# Shaping a nanobody against a Myb-like domain-containing protein

A helical surface rich in charged residues poses a chemical problem for a binder. Its nonpolar patches are small, and covering them means pushing water away from the acidic and basic groups nearby. The site considered here, on a Myb-like domain-containing protein from Harpellales, is such a surface. All structures and binding effects described below come from computation, not experiment.

Target sequence: MEEEQERKWGEDEKMKLIKGLELYGIGHFREISENLLPNWSGNDLRVKCMRLIGRQNLQLYKEWKGTADDITHEYERNKAIGMKLDTWKGGVLVYDDDGLVLSAIEESNKLDPPFKL

Starting nanobody: QVQLVESGGGSVQAGGSLRLSCAASGSTSILFAMGWFRQAPGKEREGVAALLLYNGSTYYADSVKGRFTVSLDNAKNTVYLQMNSLKPEDTALYYCAASRIYSRYVLDPNIYKYWGQGTQVTVSA

Modelled complex:
């Protein structure tokens, strides 16, 4: 007999993470954990966020706040680049050795920035 | 380099239909989007319909939804605009355009680098 149920990641948890990204932003995963998802560490949520956004790392999204629609648009951007350059692996955009992925990201961001200024 | 050649323009009475074609040649593998734009005399160029090449998603200006359909023939590198239920206000010079940049703003002419010469569509009352 199991004495403690294992935590599970489902749609409810995903919706809470999305709400946390809207309220607190990327880079504030400890606050999201503490306020919305206490069974999941900040690092757990960072990893889940990489899959929501479709990026192998979130460095270019530091302090980014986005709605569910904004997150969808970033995912589609990253998937579009990854599929065109054959660098969409395991549900995320992976950097290539020749810098083509980074160049495509930078070109796209120039005219369609993730930070609305 | 990408070259775009439009065809299919002409004159038609209101309620009629036309089909525009845009053949793309050259380095077409670099493209993320193709679309149709129009410019009436004295007005700004505006987005009409566009599609994303990687997944086939389509986008339409509100003024043409339900009447116009954009489609792609990958084998011919050709994008079509089927225009039904045409109105006099659809009269314009129609341009095919293509972009090497991914953007969610696919009806914004500013993301497009490659442009055709345009084909005239005239809809009489």
């Amino acid at each position: 007999m199991e004495e403690e149920q294992e935590r599970k990641w489902g749609e409810d948890e995903k919706m809470k993470l999305i709400k946390g990204l809207e309220l607190y932003g990327i880079g504030h995963f400890r606050e999201i954990s503490e306020n919305l998802l206490p069974n999941w560490s900040g690092n757990d949520l960072r990893v889940k966020c990489m899959r929501l956004i479709g990026r192998q790392n979130l460095q270019l999204y530091k302090e980014w706040k986005g709605t569910a629609d904004d997150i969808t648009h970033e995912y589609e951007r990253n998937k579009a680049i990854g599929m065109k350059l054959d660098t969409w692996k395991g549900g995320v955009l992976v950097y290539d050795d020749d810098g083509l992925v980074l160049s495509a990201i930078e070109e796209s961001n120039k005219l369609d920035p993730p930070f609305k200024l | 380099q990408v070259q775009l050649v439009e065809s299919g323009g002409g004159s038609v009475q209101a309620g009629g239909s036309l089909r525009l074609s845009c053949a793309a040649s050259g380095s077409t593998s670099i493209l993320f989007a193709m679309g149709w734009f129009r410019q009436a005399p004295g007005k700004e160029r505006e987005g009409v319909a566009a599609l994303l090449l990687y997944n086939g998603s389509t986008y339409y200006a509100d003024s043409v939804k339900g009447r116009f359909t954009v489609s792609l023939d990958n084998a011919k590198n050709t994008v079509y605009l089927q225009m039904n239920s045409l109105k006099p206000e659809d009269t314009a010079l129609y341009y095919c355009a293509a972009s090497r940049i991914y953007s969610r703003y696919v009806l914004d002419p500013n993301i497009y680098k490659y442009w055709g010469q345009g084909t005239q569509v005239t809809v009489s009352a």

Residues are numbered sequentially along each chain, without an antibody numbering scheme. At the start, the binder's CDR1 and CDR2 loops meet the target's helical stretch from E76 to K84. CDR3 reaches both that region and the target segment from E107 to D112. Each design adds one mutation to the running best, initially the starting nanobody, and is compared with it.

## Design 1: N110E

Binder N110, in CDR3, only grazes target L111. N110E likely makes the nanobody neither a tighter nor a looser binder, so the starting sequence stays.

The glutamate's contact with target L111 is just as marginal, and binder I101 loses its packing against that leucine. The added charge appears to find no partner.

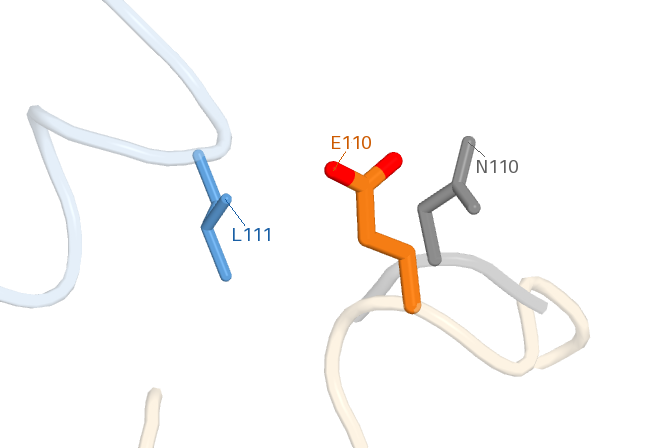
N110E beside target L111, with the old side chain in gray, the new one in orange and the target in blue. In every panel, a dashed line is a polar contact in that particular model; the text counts only contacts that most of the models share.

## Design 2: I101L

Binder I101, in CDR3, rests against target S108 and L111. Under I101L, predicted binding is far worse, and the mutation is dropped.

The variant cannot be placed reliably on the target, so its contacts are unknown. Leucine matches isoleucine in size but branches one carbon farther from the backbone, which suggests that shape matters here beyond hydrophobicity.

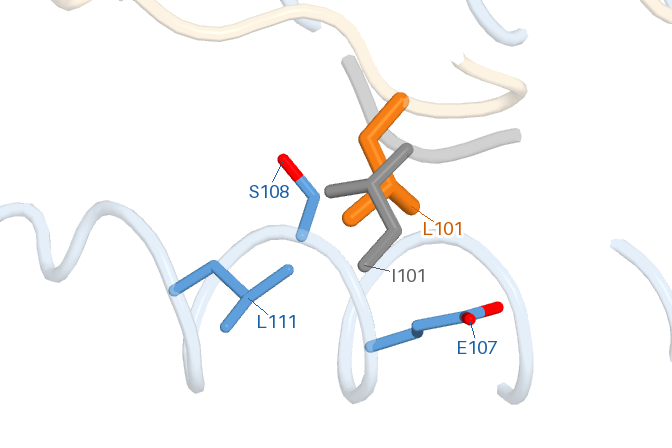
I101L with target E107, S108 and L111.

## Design 3: I111G

Binder I111, in CDR3, lightly brushes target L111, which shares its number by coincidence. Set against the running best, the I111G variant is predicted to have superior binding and is carried forward.

Glycine also makes only faint contact. Elsewhere, binder R104 gains packing against target D112, while binder S103 loses both its packing and its hydrogen bond there. Removing the side chain may let CDR3 settle differently.

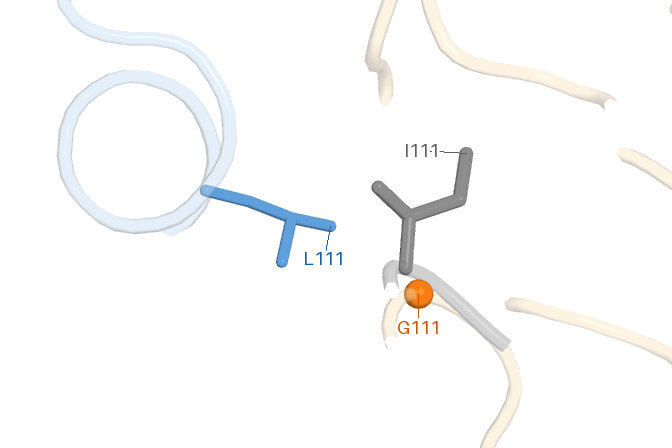
Binder mutation I111G near target L111.

## Design 4: Y105I

Binder Y105, in CDR3, lies against target D112. Y105I likely makes the nanobody a far looser binder than the running best, so tyrosine stays.

No dependable bound arrangement emerges. A short, β-branched side chain may be unable to replace the broad ring, either against the target or within the loop.

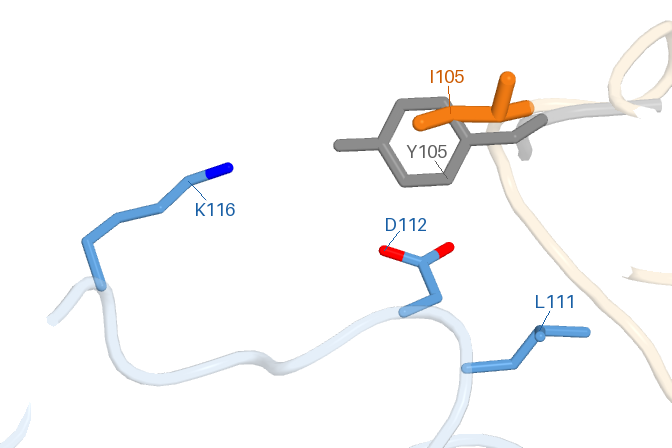
Y105I laid onto the earlier design's pose, with target L111, D112 and K116.

## Design 5: N110E

N110E is now made in the I111G background, where binder N110 still only skims target L111. Under this mutation, computed binding is better, and N110E/I111G becomes the running best.

E110 now sits firmly against the target leucine, plausibly through its methylene groups. Since the same mutation is neutral in the starting sequence, the neighboring glycine probably supplies the room or flexibility it needs. The value of a mutation can depend on its background.

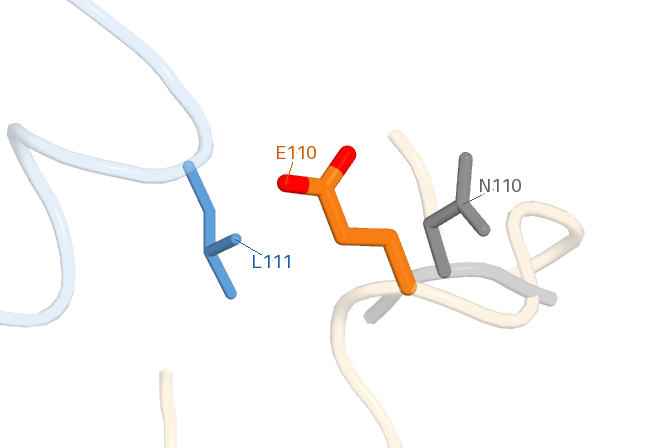
N110E next to target L111.

## Design 6: R100M

Binder R100, in CDR3, forms a salt bridge with target E107. When the R100M variant is set against the running best, its modelled binding is inferior, and arginine is retained.

Methionine finds no lasting contact with the target, and binder R104 comes near the like charge of target R77. The lost bridge, that repulsion and the exposure of a nonpolar group are all possible causes, which this design cannot separate.

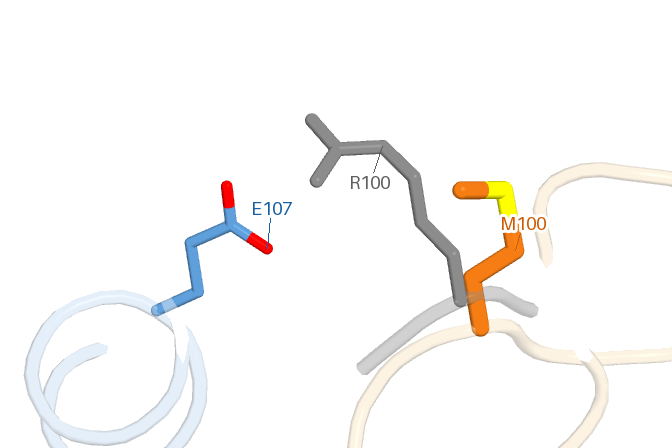
R100M with target E107.

## Design 7: G111M

Binder G111 makes only glancing contact with target L111. G111M likely loosens binding greatly relative to the running best, so glycine remains.

Methionine presses against target L111, while binder E110 loses its hold there. Binder Y54 and Y102 gain packing against target M83 and E76, respectively, and binder R104 approaches the positive target R77. Bulk here seems to shift the loop at a cost that the added contacts do not repay.

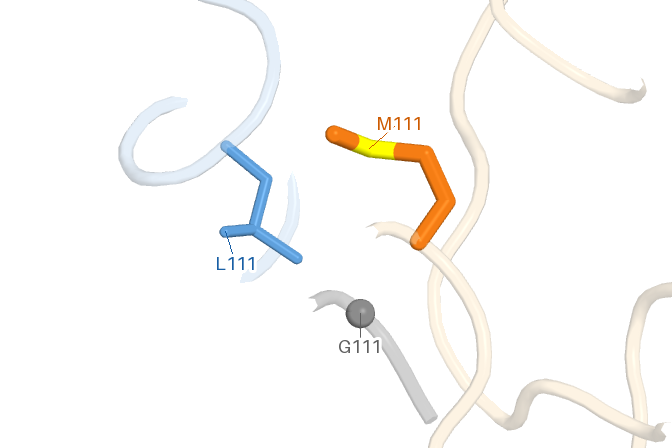
Binder mutation G111M beside target L111.

## Design 8: R100F

R100F puts an aromatic ring in place of the binder arginine paired with target E107. Under this mutation, binding is expected to be worse, and the running best stands.

Like methionine, phenylalanine forms no persistent contact with the target. The position appears to offer no nonpolar surface for either side chain to cover.

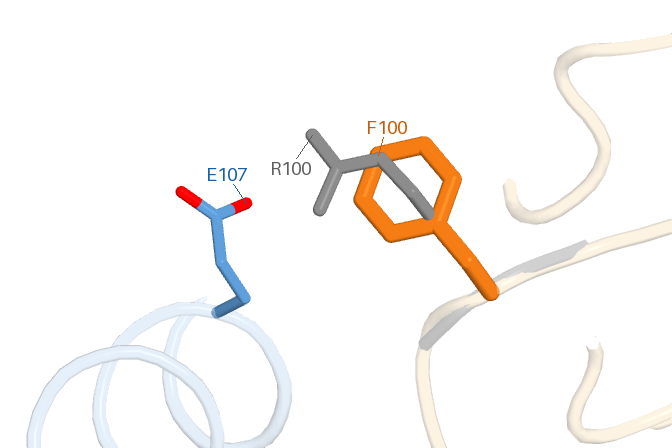
R100F with target E107.

## Design 9: Y102M

Binder Y102, in CDR3, lies across target H73, R77 and A80 and makes a backbone hydrogen bond to target S108. Compared with the running best, the Y102M variant has inferior predicted binding and is set aside.

Methionine keeps the hydrogen bond and the contacts with target R77 and A80 but loses H73. A flexible chain probably covers this helical face less well than a flat ring.

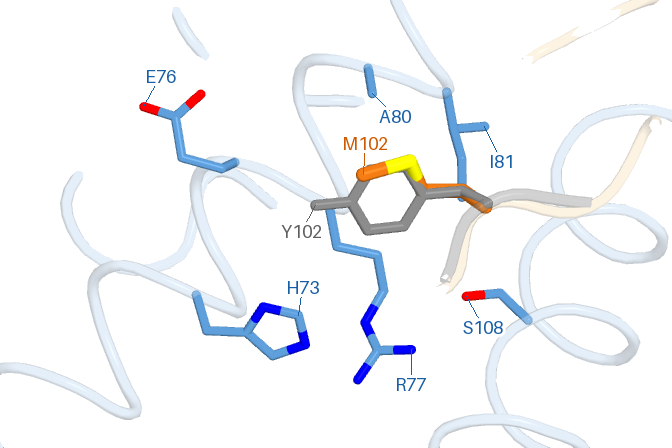
Y102M among target H73, E76, R77, A80, I81 and S108.

## Design 10: L52Q

Binder L52, in CDR2, has no consistent contact with the target. L52Q likely makes the nanobody a tighter binder, and L52Q/N110E/I111G becomes the running best.

Glutamine makes no regular contact either, so the contacts do not explain the gain. An indirect effect on loop conformation is one possibility.

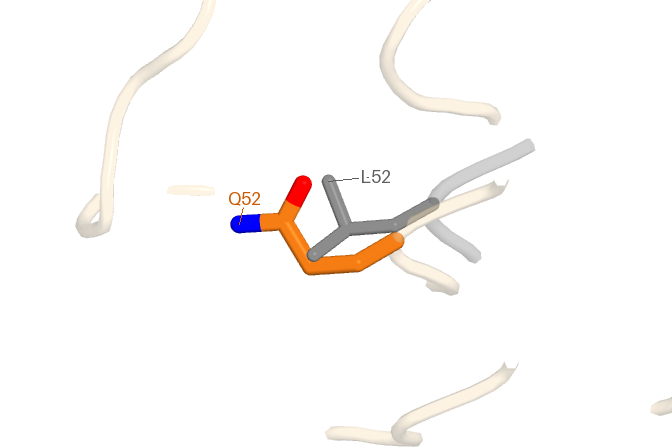
L52Q, with no target residue close enough to be drawn.

## Design 11: R104Q

Binder R104, in CDR3, leans on target H73 and D112, forming a salt bridge and a backbone hydrogen bond with the latter. Under R104Q, predicted binding is essentially unaffected, and arginine stays.

Glutamine preserves the backbone bond and the packing against target H73, and it adds hydrogen bonds to both target residues. These neutral polar interactions seem to compensate for the salt bridge.

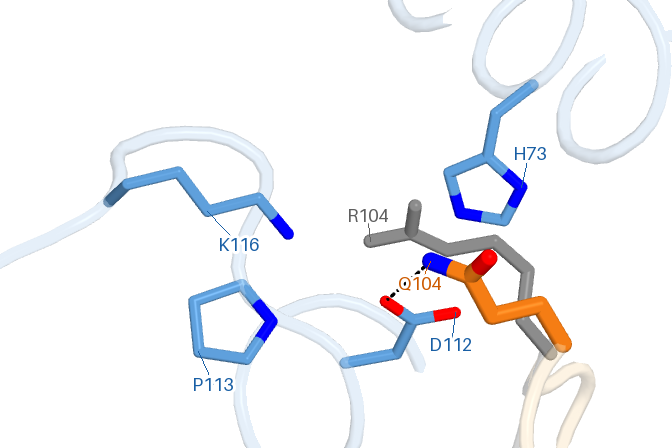
R104Q with target H73, D112, P113 and K116.

## Design 12: I101M

Binder I101 now nestles against target E107, S108 and L111. The I101M variant is set against the running best, and its computed binding is inferior, so isoleucine is kept.

Methionine retains only the contact with target E107, although binder S103 picks up target L111. Together with I101L, this suggests that the compact β-branched shape of isoleucine suits this spot.

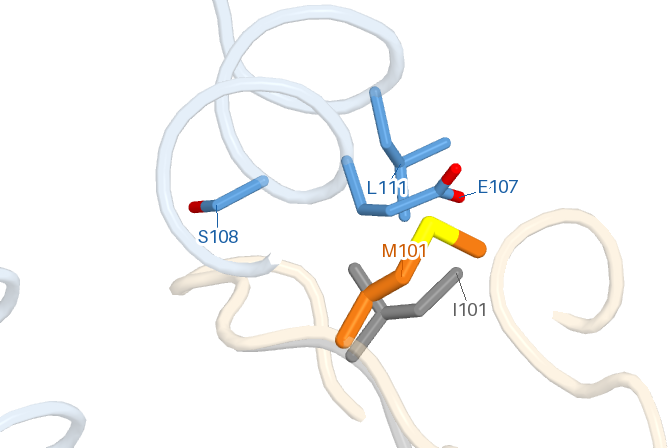
I101M with target E107, S108 and L111.

## Design 13: R100E

R100E reverses the charge of the binder residue that pairs with target E107. The mutation likely leaves binding neither tighter nor looser, and the running best is unchanged.

Glutamate has no stable target contact, so loss of the salt bridge alone cannot explain R100M and R100F. A reading that fits all three variants is that this position prefers a charged, well-hydrated side chain of either sign.

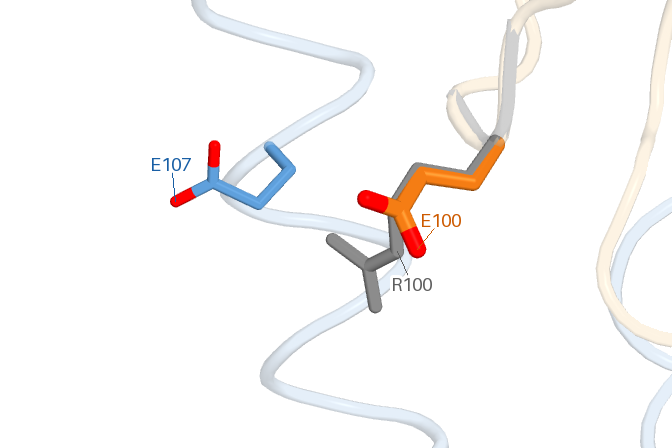
R100E with target E107.

## Design 14: F32R

Binder F32, in CDR1, covers target A80, I81 and K84. Under F32R, modelled binding is far worse, and the mutation is discarded.

The variant has no trustworthy placement on the target. Alanine, isoleucine and the hydrocarbon stem of lysine form a nonpolar patch, where arginine would probably bury its charge close to another positive group.

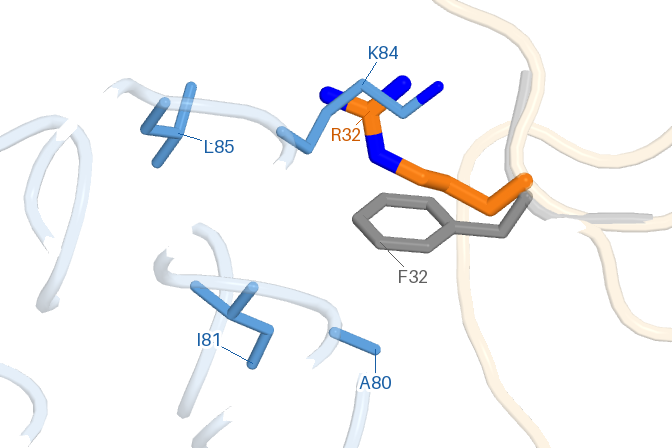
F32R laid onto the earlier design's pose, with target A80, I81, K84 and L85.

## Design 15: I30F

Binder I30, in CDR1, just reaches target K84. The predicted binding of the I30F variant is practically indistinguishable from that of the running best, so isoleucine remains.

Phenylalanine settles against target L85. This contact may be too exposed, at the rim of the site, to add much.

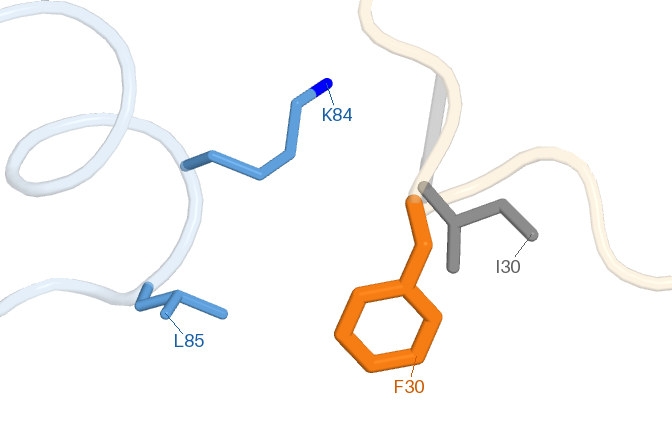
I30F with target K84 and L85.

## Design 16: Y105P

Y105P replaces the binder tyrosine resting on target D112 with proline. The mutation likely makes the nanobody a far looser binder and is not adopted.

As with Y105I, the bound arrangement is uncertain. Both mutations remove the aromatic ring, which is the simplest shared explanation, and proline may also distort the backbone.

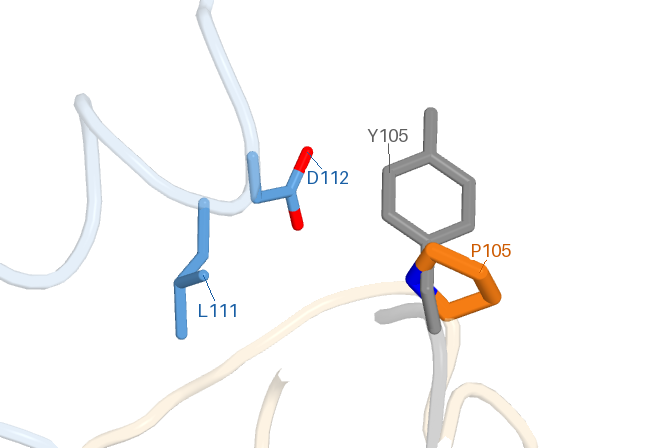
Y105P laid onto the earlier design's pose, with target L111 and D112.

## The final design: L52Q/N110E/I111G

The overall best design carries L52Q/N110E/I111G. It is predicted to bind far better than the starting nanobody, and its interface is modelled with confidence.

Final sequence: QVQLVESGGGSVQAGGSLRLSCAASGSTSILFAMGWFRQAPGKEREGVAALQLYNGSTYYADSVKGRFTVSLDNAKNTVYLQMNSLKPEDTALYYCAASRIYSRYVLDPEGYKYWGQGTQVTVSA

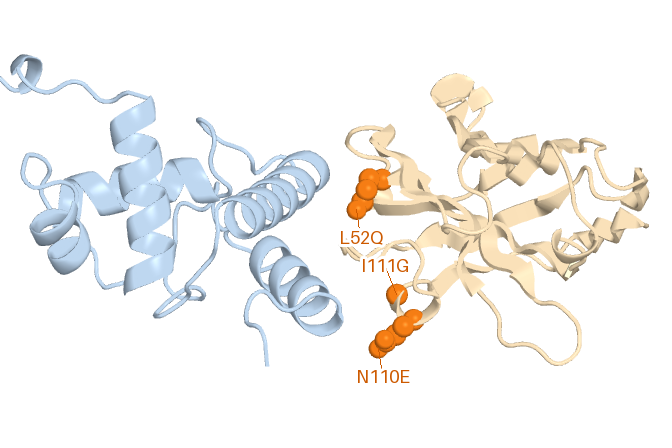
The whole final complex, with the target in pale blue, the binder in pale orange and the L52Q/N110E/I111G side chains as orange spheres.

## What this target wants from a binder

The predictions favor aromatic rings at binder positions 32, 102 and 105. F32 covers target A80, I81 and K84, Y102 lies over target R77 and A80, and Y105 meets target D112. At binder position 101, they favor isoleucine against target E107, S108 and L111. Hydrogen bonds from binder Y54 to target E76, and backbone bonds from binder S29 and L31 to target K84, accompany this core, although no mutation probes them.

The charged positions look more tolerant. Binder position 104 accepts arginine or glutamine facing target H73 and D112, and position 100 accepts arginine or glutamate. The predicted gains come from outside the binder's core contacts: glutamine at 52, glycine at 111 and, with that glycine present, glutamate at 110.

On the binder, the predictions disfavor nonpolar replacements at 100, bulk at 111, leucine or methionine at 101, a positive charge at 32, and loss of the ring at 102 or 105.